The starting design was a nanobody, a single antibody domain of 126 residues, modelled against the ACT domain-containing protein from Salinisphaera. ACT domains are small folds, many of which help regulate metabolic enzymes by binding amino acids. Residues in both chains are numbered sequentially from the first one shown.

Target: MPMNDSPLHTINCRMQPEPAALERVLQVVRKRGFAIERFGAEHEAGQLRIRLSCSGRRCPHMLRAQLNKLCGMESVCLTPSVATASNERLPGALQVQPAV

Starting design: QVQLQESGGGLVQAGGSLRLSCAASGNIELVIGMGWYRQAPGKERELVASIFILGDTRYADSVKGRFTISRDNAKNTVYLQMNSLKPEDTAVYYCAASAYSYSTPVYFSWDNFDYWGQGTQVTVSS

The structures and the binding verdicts below are all computed; none was measured at the bench.

In the starting model, the nanobody's third loop (CDR3) lay along the target's strand residues Ile36 to His43. Binder Val106 and Phe108 paired backbone to backbone with target Ala41 and Phe39, and the side chain of binder Trp110 hydrogen-bonded to the backbone of Ile36. Binder Tyr100 packed on target Leu22, His43 and Leu48. The second loop (CDR2) faced a target helix, where binder Leu54 covered Leu26, Gln27 and Arg30, Ile53 touched Glu23, and Asp56 formed a salt bridge with Arg30. From the first loop (CDR1), binder Ile32 rested on target Phe39.

### Variant 1: Asp56→Ile/Tyr100→Ile

In summary, Asp56→Ile/Tyr100→Ile was a predicted setback, and the starting design remained the best design so far. Asp56 had paired its negative charge with target Arg30, while Tyr100 had packed on Leu22, His43 and Leu48 and hydrogen-bonded to His43. The model gave no reliable placement for either isoleucine. Isoleucine can offer neither a charge nor a hydrogen bond from its side chain, which may have contributed, but the pair was tested together and the blame cannot be divided.

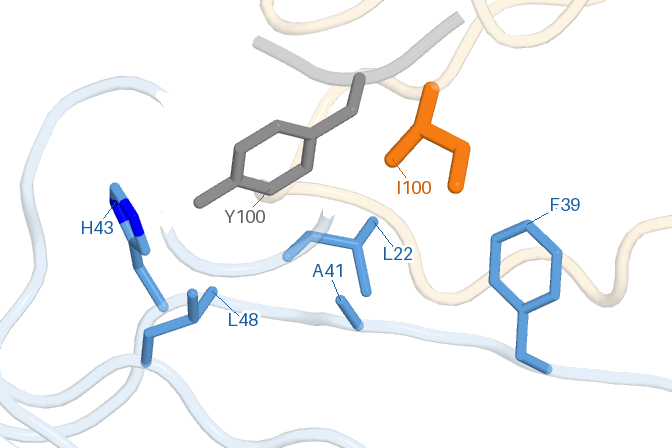
Tyr100→Ile on the binder, with the old side chain in gray, the new one in orange and target residues Leu22, Phe39, Ala41, His43 and Leu48 in blue. These views use one predicted model apiece and draw its polar contacts as dashes; some don't hold up in repeat predictions, and the text doesn't count them.

### Variant 2: Val106→Trp

With Val106→Trp, the binder was expected to bind far less tightly, so the substitution was dropped. Val106 sat in the middle of CDR3, packing on target Ala41 and sharing a backbone-to-backbone hydrogen bond with it. The model could not place the tryptophan dependably. A likely reason is size: tryptophan is much bulkier than valine, and this closely paired stretch may have had no room for it.

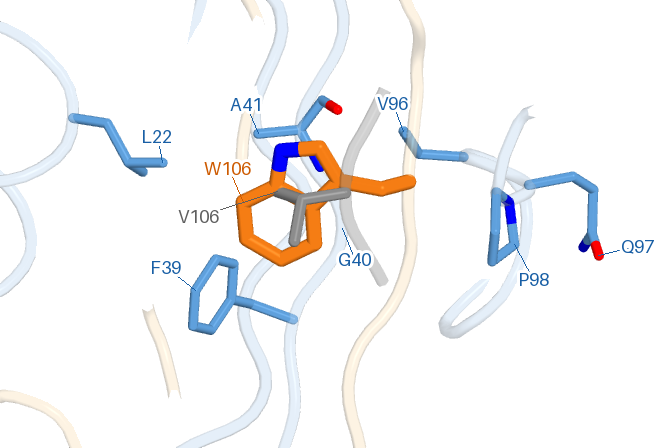
Val106→Trp laid onto the earlier design's pose, near target residues Leu22, Phe39, Gly40, Ala41, Val96, Gln97 and Pro98.

### Variant 3: Ile53→Phe

Binding by the Ile53→Phe variant was predicted to surpass that of the best design so far, and the substitution was carried forward. In CDR2, Ile53 had packed only on target Glu23; Phe53 packed on both Glu23 and Leu26. Asp56 also came to pack on Arg30, although Leu54 lost its contact with Leu26 and Tyr100 its contact with Leu48. The larger aromatic ring probably helped by covering more of the helix.

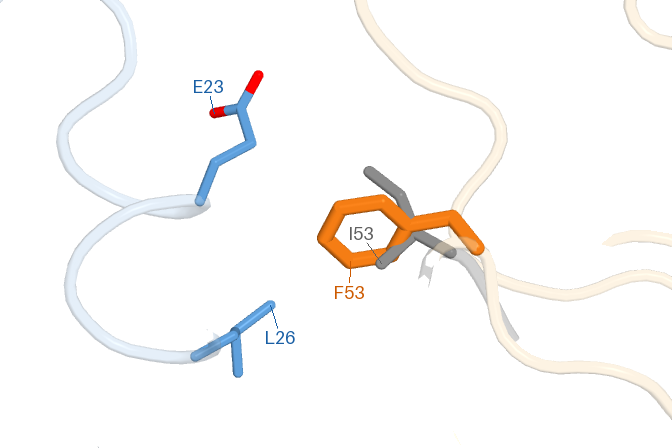
Ile53→Phe on the binder, beside target residues Glu23 and Leu26.

### Variant 4: Ile32→Tyr/Asp56→Thr

With Ile32→Tyr/Asp56→Thr introduced, the predicted affinity of the binder for the target fell sharply, and the design carrying Phe53 stayed in place. Ile32 had packed on target Phe39, and Asp56 had held Arg30 through packing and a salt bridge. Neither replacement settled into a trustworthy position. Threonine has no charge to offer Arg30, and tyrosine is larger than isoleucine; either could have mattered, and this variant does not separate them.

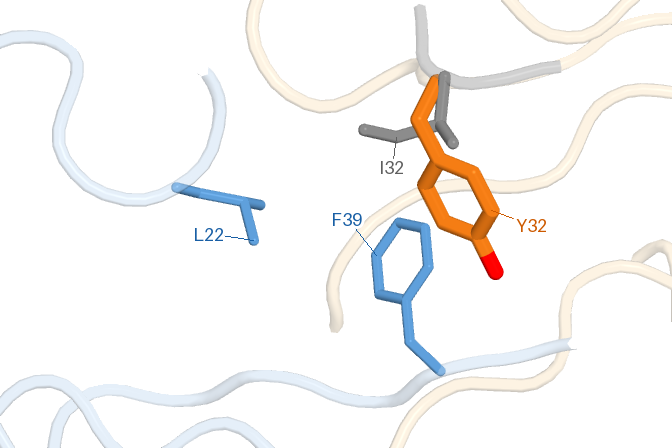
Ile32→Tyr laid onto the earlier design's pose, near target residues Leu22 and Phe39.

### Variant 5: Phe108→Trp

In summary, Phe108→Trp was a predicted improvement, and it joined Phe53 in the best design so far. Phe108, in CDR3, had packed on target Ile36 and Phe39 while its backbone paired with that of Phe39. Trp108 kept all of this and added packing on Arg38, at the cost of a contact between binder Phe52 and target Phe39. The broader aromatic surface of tryptophan is a plausible source of the gain.

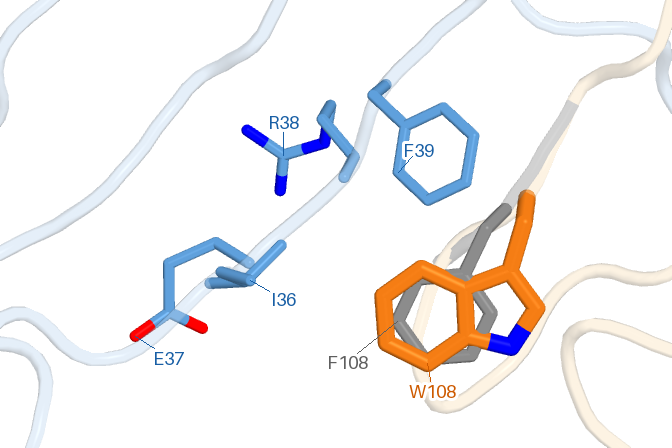
Phe108→Trp on the binder, beside target residues Ile36, Glu37, Arg38 and Phe39.

### Variant 6: Tyr102→Phe

With Tyr102→Phe, the binder was expected to bind about as tightly as before, and the substitution was not adopted. Tyr102 packed on target His43, and Phe102 did the same. The two side chains differ only by a hydroxyl group, so the aromatic ring seems to have supplied whatever this contact was worth, with the hydroxyl adding little.

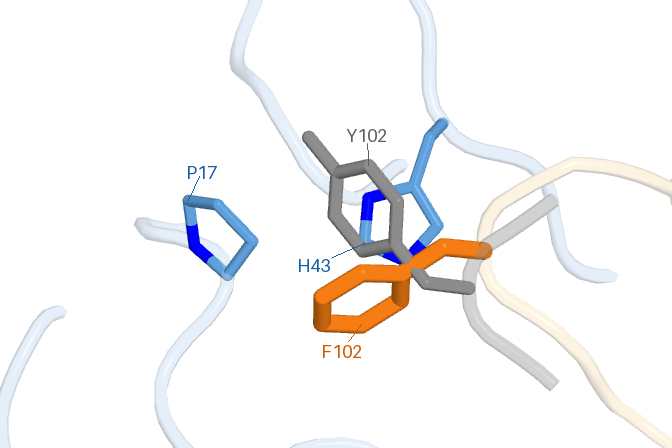
Tyr102→Phe on the binder, beside target residues Pro17 and His43.

### Variant 7: Asn112→Leu

Binding by the Asn112→Leu variant was predicted to resemble that of the best design so far, which was left unchanged. Near the end of CDR3, Asn112 had only a marginal contact with target Gln95, and Leu112 had an equally slight one with Gln97. Swapping a polar side chain for a greasy one probably mattered little because the position was scarcely engaged.

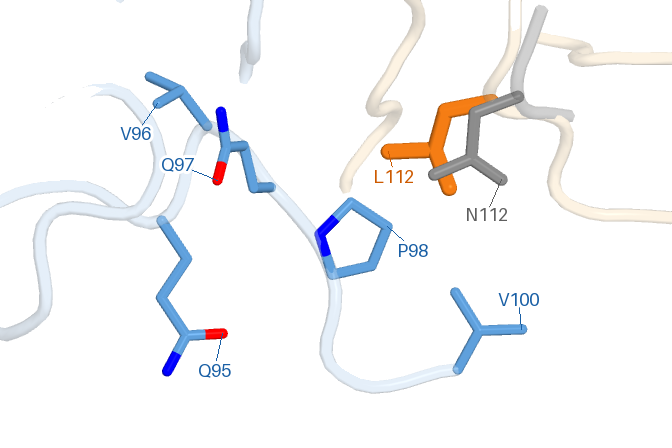
Asn112→Leu on the binder, beside target residues Gln95, Val96, Gln97, Pro98 and Val100.

### Variant 8: Glu29→Pro/Tyr102→Pro

With Glu29→Pro/Tyr102→Pro introduced, the predicted affinity of the binder for the target held steady, and neither substitution was kept. By this stage Glu29, in CDR1, had no lasting contact with the target, and Pro29 had none either. Pro102 still packed on target His43, as Tyr102 had. The pose shifted somewhat: Phe52 regained Phe39, while Tyr107 lost Gly40. Proline apparently offered enough nonpolar surface to preserve the contact with His43.

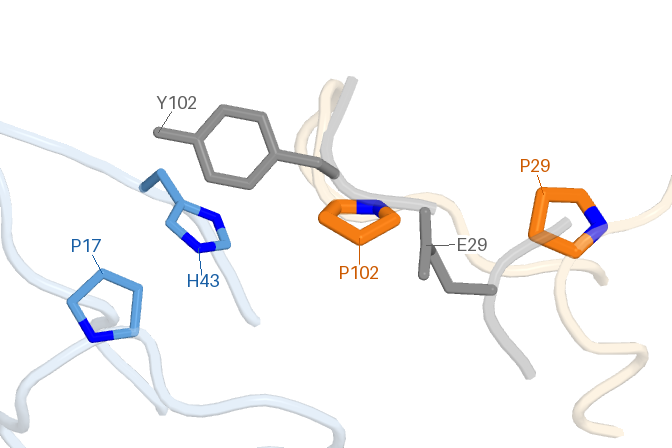
Tyr102→Pro and Glu29→Pro on the binder, with target residues Pro17 and His43.

### Variant 9: Tyr100→Trp/Tyr107→Phe

In summary, Tyr100→Trp/Tyr107→Phe was a predicted improvement, and both substitutions were carried forward. Tyr100 had packed on target Leu22 and Leu48 and hydrogen-bonded to His43. Trp100 gave up that hydrogen bond but packed on Leu22, Ala41, His43 and Leu48. Tyr107 had touched Gly40, whereas Phe107 packed on Arg38 and Leu90. Elsewhere, Phe52 regained Phe39, and Leu54 regained both Leu26 and its backbone hydrogen bond to Arg30, while Trp108 lost Ile36. Wider nonpolar contact may explain the gain, but the two substitutions came together and their shares are unknown.

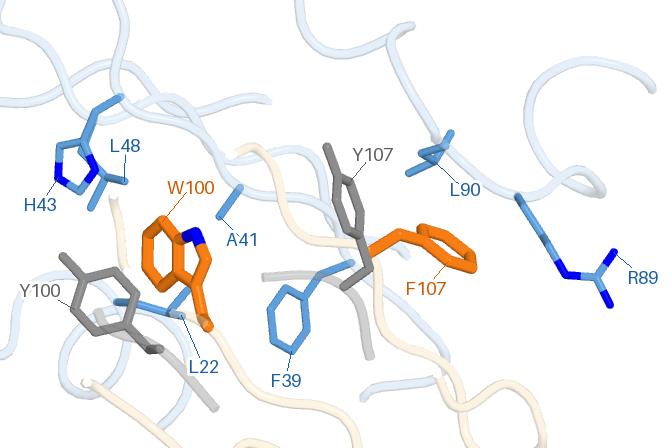
Tyr107→Phe and Tyr100→Trp on the binder, with target residues Leu22, Phe39, Ala41, His43, Leu48, Arg89 and Leu90.

### Variant 10: Trp110→Tyr

With Trp110→Tyr, the binder was expected to bind far less tightly, so Trp110 was retained. Its side chain had hydrogen-bonded to the backbone of target Ile36 and packed on Glu37. Tyr110 only grazed those two residues. Trp108 recovered Ile36, but Trp100 lost Ala41 and Tyr102 lost its backbone hydrogen bond to His43. The smaller tyrosine probably could not replace both the reach and the hydrogen bond of tryptophan.

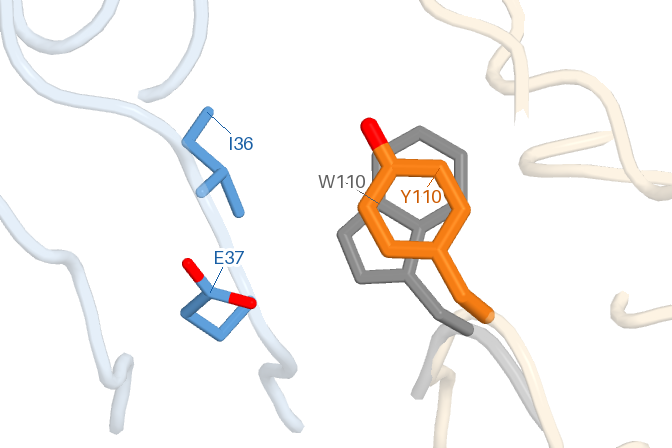
Trp110→Tyr on the binder, beside target residues Ile36 and Glu37.

### Variant 11: Ile32→Asp/Asn112→Thr

Binding by the Ile32→Asp/Asn112→Thr variant was predicted to trail that of the best design so far by a wide margin, and both substitutions were discarded. Ile32 had packed on target Phe39, while Asn112 had no lasting contact. The model placed neither new side chain with confidence. A negative charge is poorly suited to the greasy face of Phe39, which makes Asp32 the likelier culprit, though the pair was not separated.

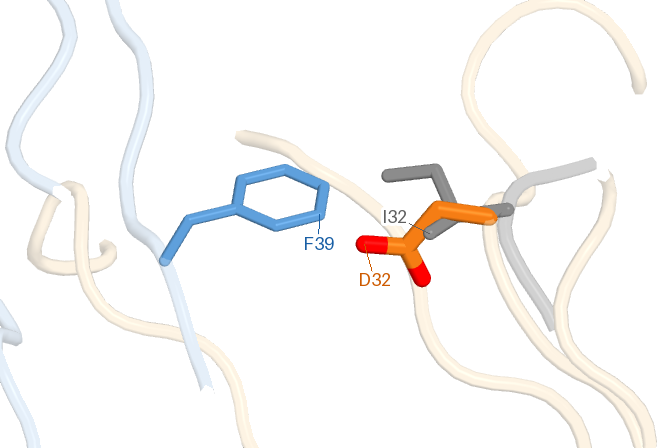
Ile32→Asp laid onto the earlier design's pose, near target residue Phe39.

### Variant 12: Phe53→His

With Phe53→His introduced, the predicted affinity of the binder for the target fell sharply, and Phe53 was kept. Phe53 had packed on target Glu23 and Leu26; His53 made only a glancing contact with Glu23. The pose shifted, and contacts were lost from Phe52 to Phe39 and from Trp100 to His43, along with the backbone hydrogen bond from Tyr102 to His43. Histidine is smaller and more polar than phenylalanine, so it was probably a poorer partner for Leu26.

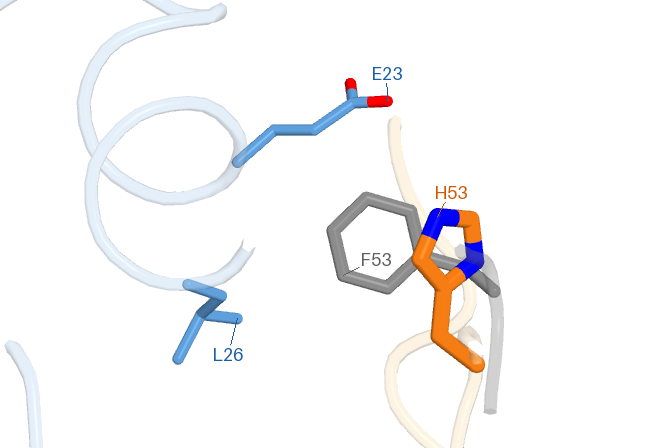
Phe53→His on the binder, beside target residues Glu23 and Leu26.

### Variant 13: Leu54→His

In summary, Leu54→His was a large predicted setback, and Leu54 stayed. Leu54 had packed on target Leu26, Gln27 and Arg30, with a backbone hydrogen bond to Arg30. His54 still packed on Gln27 and Arg30 but lost Leu26 and the hydrogen bond. The pose moved, and Phe52 and Phe53 lost Phe39 and Glu23 respectively. A polar ring likely suited the nonpolar Leu26 less well than leucine did.

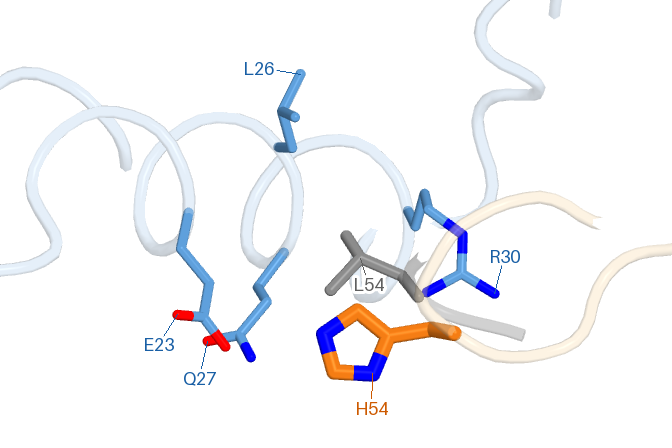
Leu54→His on the binder, beside target residues Glu23, Leu26, Gln27 and Arg30.

### Variant 14: Leu54→Phe

With Leu54→Phe, the binder was expected to bind far less tightly, and the best design so far did not change. Phe54 packed on the same three target residues as Leu54: Leu26, Gln27 and Arg30. Only the backbone hydrogen bond to Arg30 was missing. Phenylalanine is nonpolar but bulkier than leucine, so a tight fit may be involved, yet the contacts alone do not account for so large a drop.

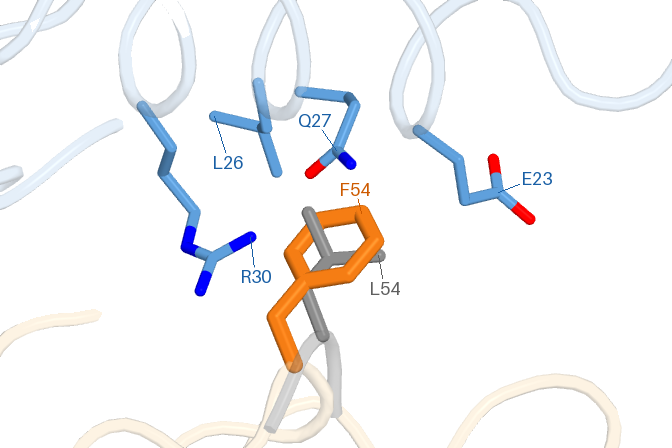
Leu54→Phe on the binder, beside target residues Glu23, Leu26, Gln27 and Arg30.

### Variant 15: Leu54→Val/Phe107→Leu

Binding by the Leu54→Val/Phe107→Leu variant was predicted to trail that of the best design so far, and neither substitution was kept. Val54 had little more than a brush with target Arg30, losing Leu26, Gln27 and the backbone hydrogen bond. Leu107 exchanged Arg38 for Leu94 while holding Leu90. Phe53, Trp100 and Val106 gained Gln27, Glu42 and Phe39 in turn, but Phe52 and Trp108 both lost Phe39. Valine's shorter side chain probably reached the helix less well; the effect of Leu107 remains unresolved.

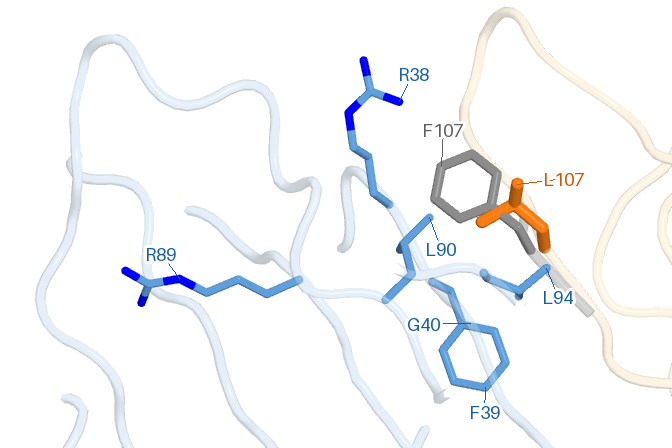
Phe107→Leu on the binder, beside target residues Arg38, Phe39, Gly40, Arg89, Leu90 and Leu94.

### Variant 16: Ile32→Ser

With Ile32→Ser introduced, the predicted affinity of the binder for the target fell sharply, so Ile32 was retained. Here the substitution stood alone. Ile32 had packed on target Phe39, and the model found no dependable position for the serine. Serine is small and polar, and it probably could not supply the nonpolar surface that isoleucine had offered to Phe39.

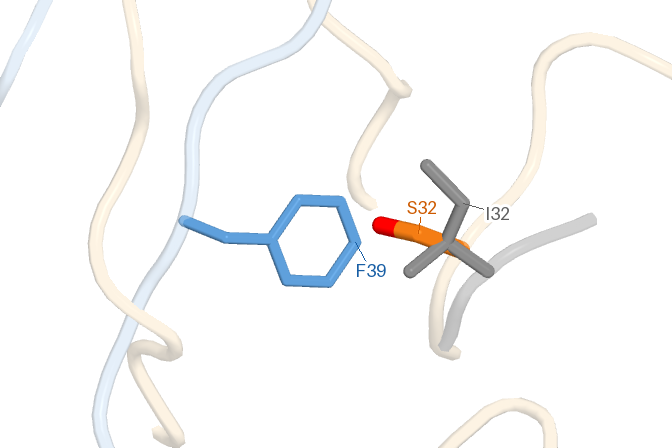
Ile32→Ser laid onto the earlier design's pose, near target residue Phe39.

### Variant 17: Leu30→Tyr

In summary, Leu30→Tyr was a predicted setback, and it was not carried forward. Leu30, in CDR1, had only a fringe contact with target Leu22, and Tyr30 had much the same. The contacts do not explain the result.

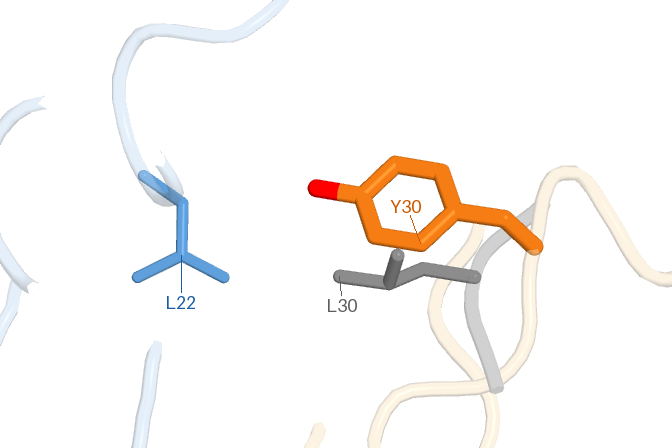
Leu30→Tyr on the binder, beside target residue Leu22.

### Variant 18: Tyr102→Pro

With Tyr102→Pro, the binder was expected to bind about as tightly as before, and Tyr102 was left in place. Tyr102 had packed on target His43 and hydrogen-bonded to it through its backbone; Pro102 kept only the packing. Trp100 gained Glu42 and Trp108 gained Ile36, while Phe52 lost Phe39 and Leu54 lost Leu26. The backbone hydrogen bond thus seemed dispensable, perhaps because the nonpolar contact with His43 survived.

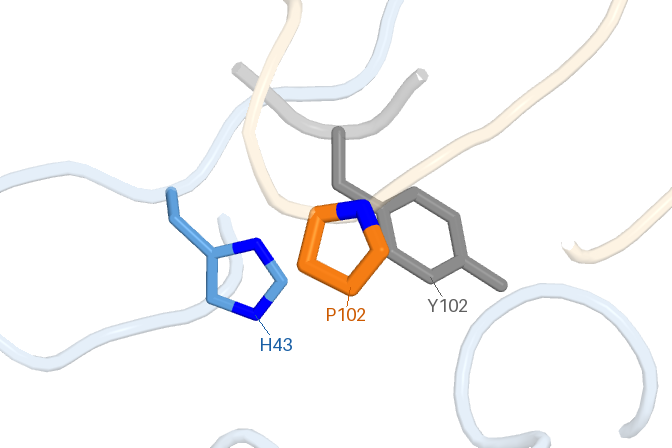
Tyr102→Pro on the binder, beside target residue His43.

### Variant 19: Ile32→Tyr

Binding by the Ile32→Tyr variant was predicted to trail that of the best design so far by a wide margin, and Ile32 was kept. Tyr32 packed on target Phe39, as Ile32 had, and added Leu22. More contacts therefore did not mean better predicted binding. Tyrosine's greater bulk and its polar hydroxyl may have suited this site poorly, but the contacts themselves do not show why.

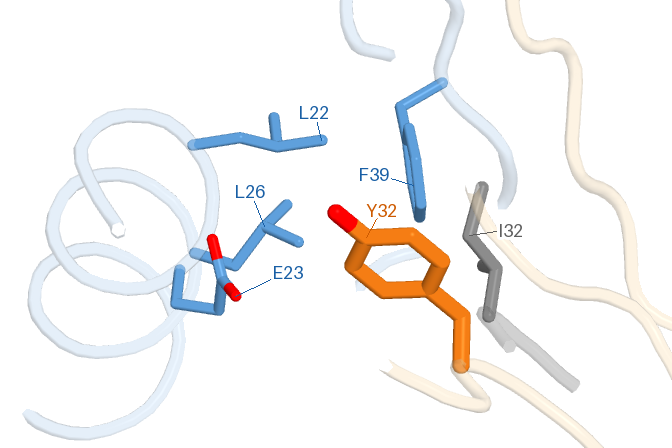
Ile32→Tyr on the binder, beside target residues Leu22, Glu23, Leu26 and Phe39.

### The final design

The overall best was the design from variant 9, which differs from the start by Ile53→Phe, Phe108→Trp, Tyr100→Trp and Tyr107→Phe. It was predicted to bind far more tightly than the starting design, and its modelled interface was a confident one.

Final design: QVQLQESGGGLVQAGGSLRLSCAASGNIELVIGMGWYRQAPGKERELVASIFFLGDTRYADSVKGRFTISRDNAKNTVYLQMNSLKPEDTAVYYCAASAWSYSTPVFWSWDNFDYWGQGTQVTVSS

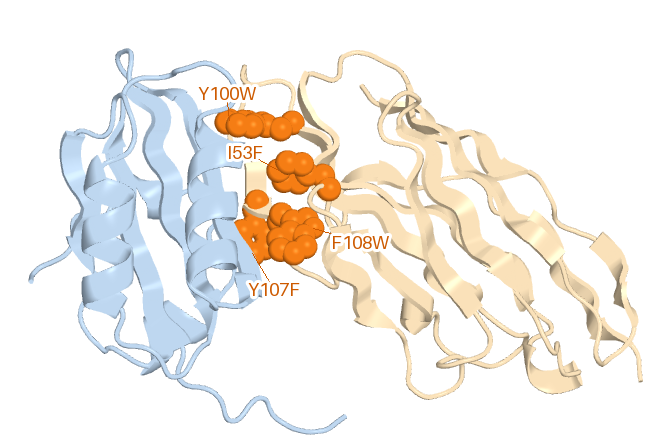
The whole final complex, with the target in pale blue, the binder in pale orange and the side chains that differ from the start as orange spheres.

### What this target wants from a binder

The predictions favor a broad, mostly nonpolar surface laid across the target's helix, around Glu23, Leu26 and Arg30, and its strand residues from Ile36 to His43.

Facing the helix, position 53 favors a large aromatic: phenylalanine did better than isoleucine, and histidine did far worse than phenylalanine. Position 54 favors leucine. Histidine and phenylalanine each cost a great deal on their own, so neither a polar ring nor extra bulk is advisable there; valine also fared worse, but only alongside another change. Asp56 is worth keeping for its salt bridge with target Arg30, though its replacements were never tested alone.

Against target Phe39, position 32 favors isoleucine. Serine and tyrosine each failed alone by a wide margin, and aspartate did so in a pair.

Along the strand, tryptophan is favored at 108 and 110, where phenylalanine and tyrosine, respectively, ranked lower. Trp100 and Phe107 are favored as a pair, with their separate merits unknown. Val106 should stay modest in size, since tryptophan there was strongly disfavored.

Other positions are more forgiving. Position 102 accepted tyrosine, phenylalanine or proline, all of which packed on His43, and position 112 accepted leucine in place of asparagine. Position 30 is less so: tyrosine was disfavored there despite the slight contact.

The broader lesson is to match size and polarity to each site rather than to count contacts. Phe54 kept its neighbors and Tyr32 even gained one, yet both were predicted to bind far less tightly.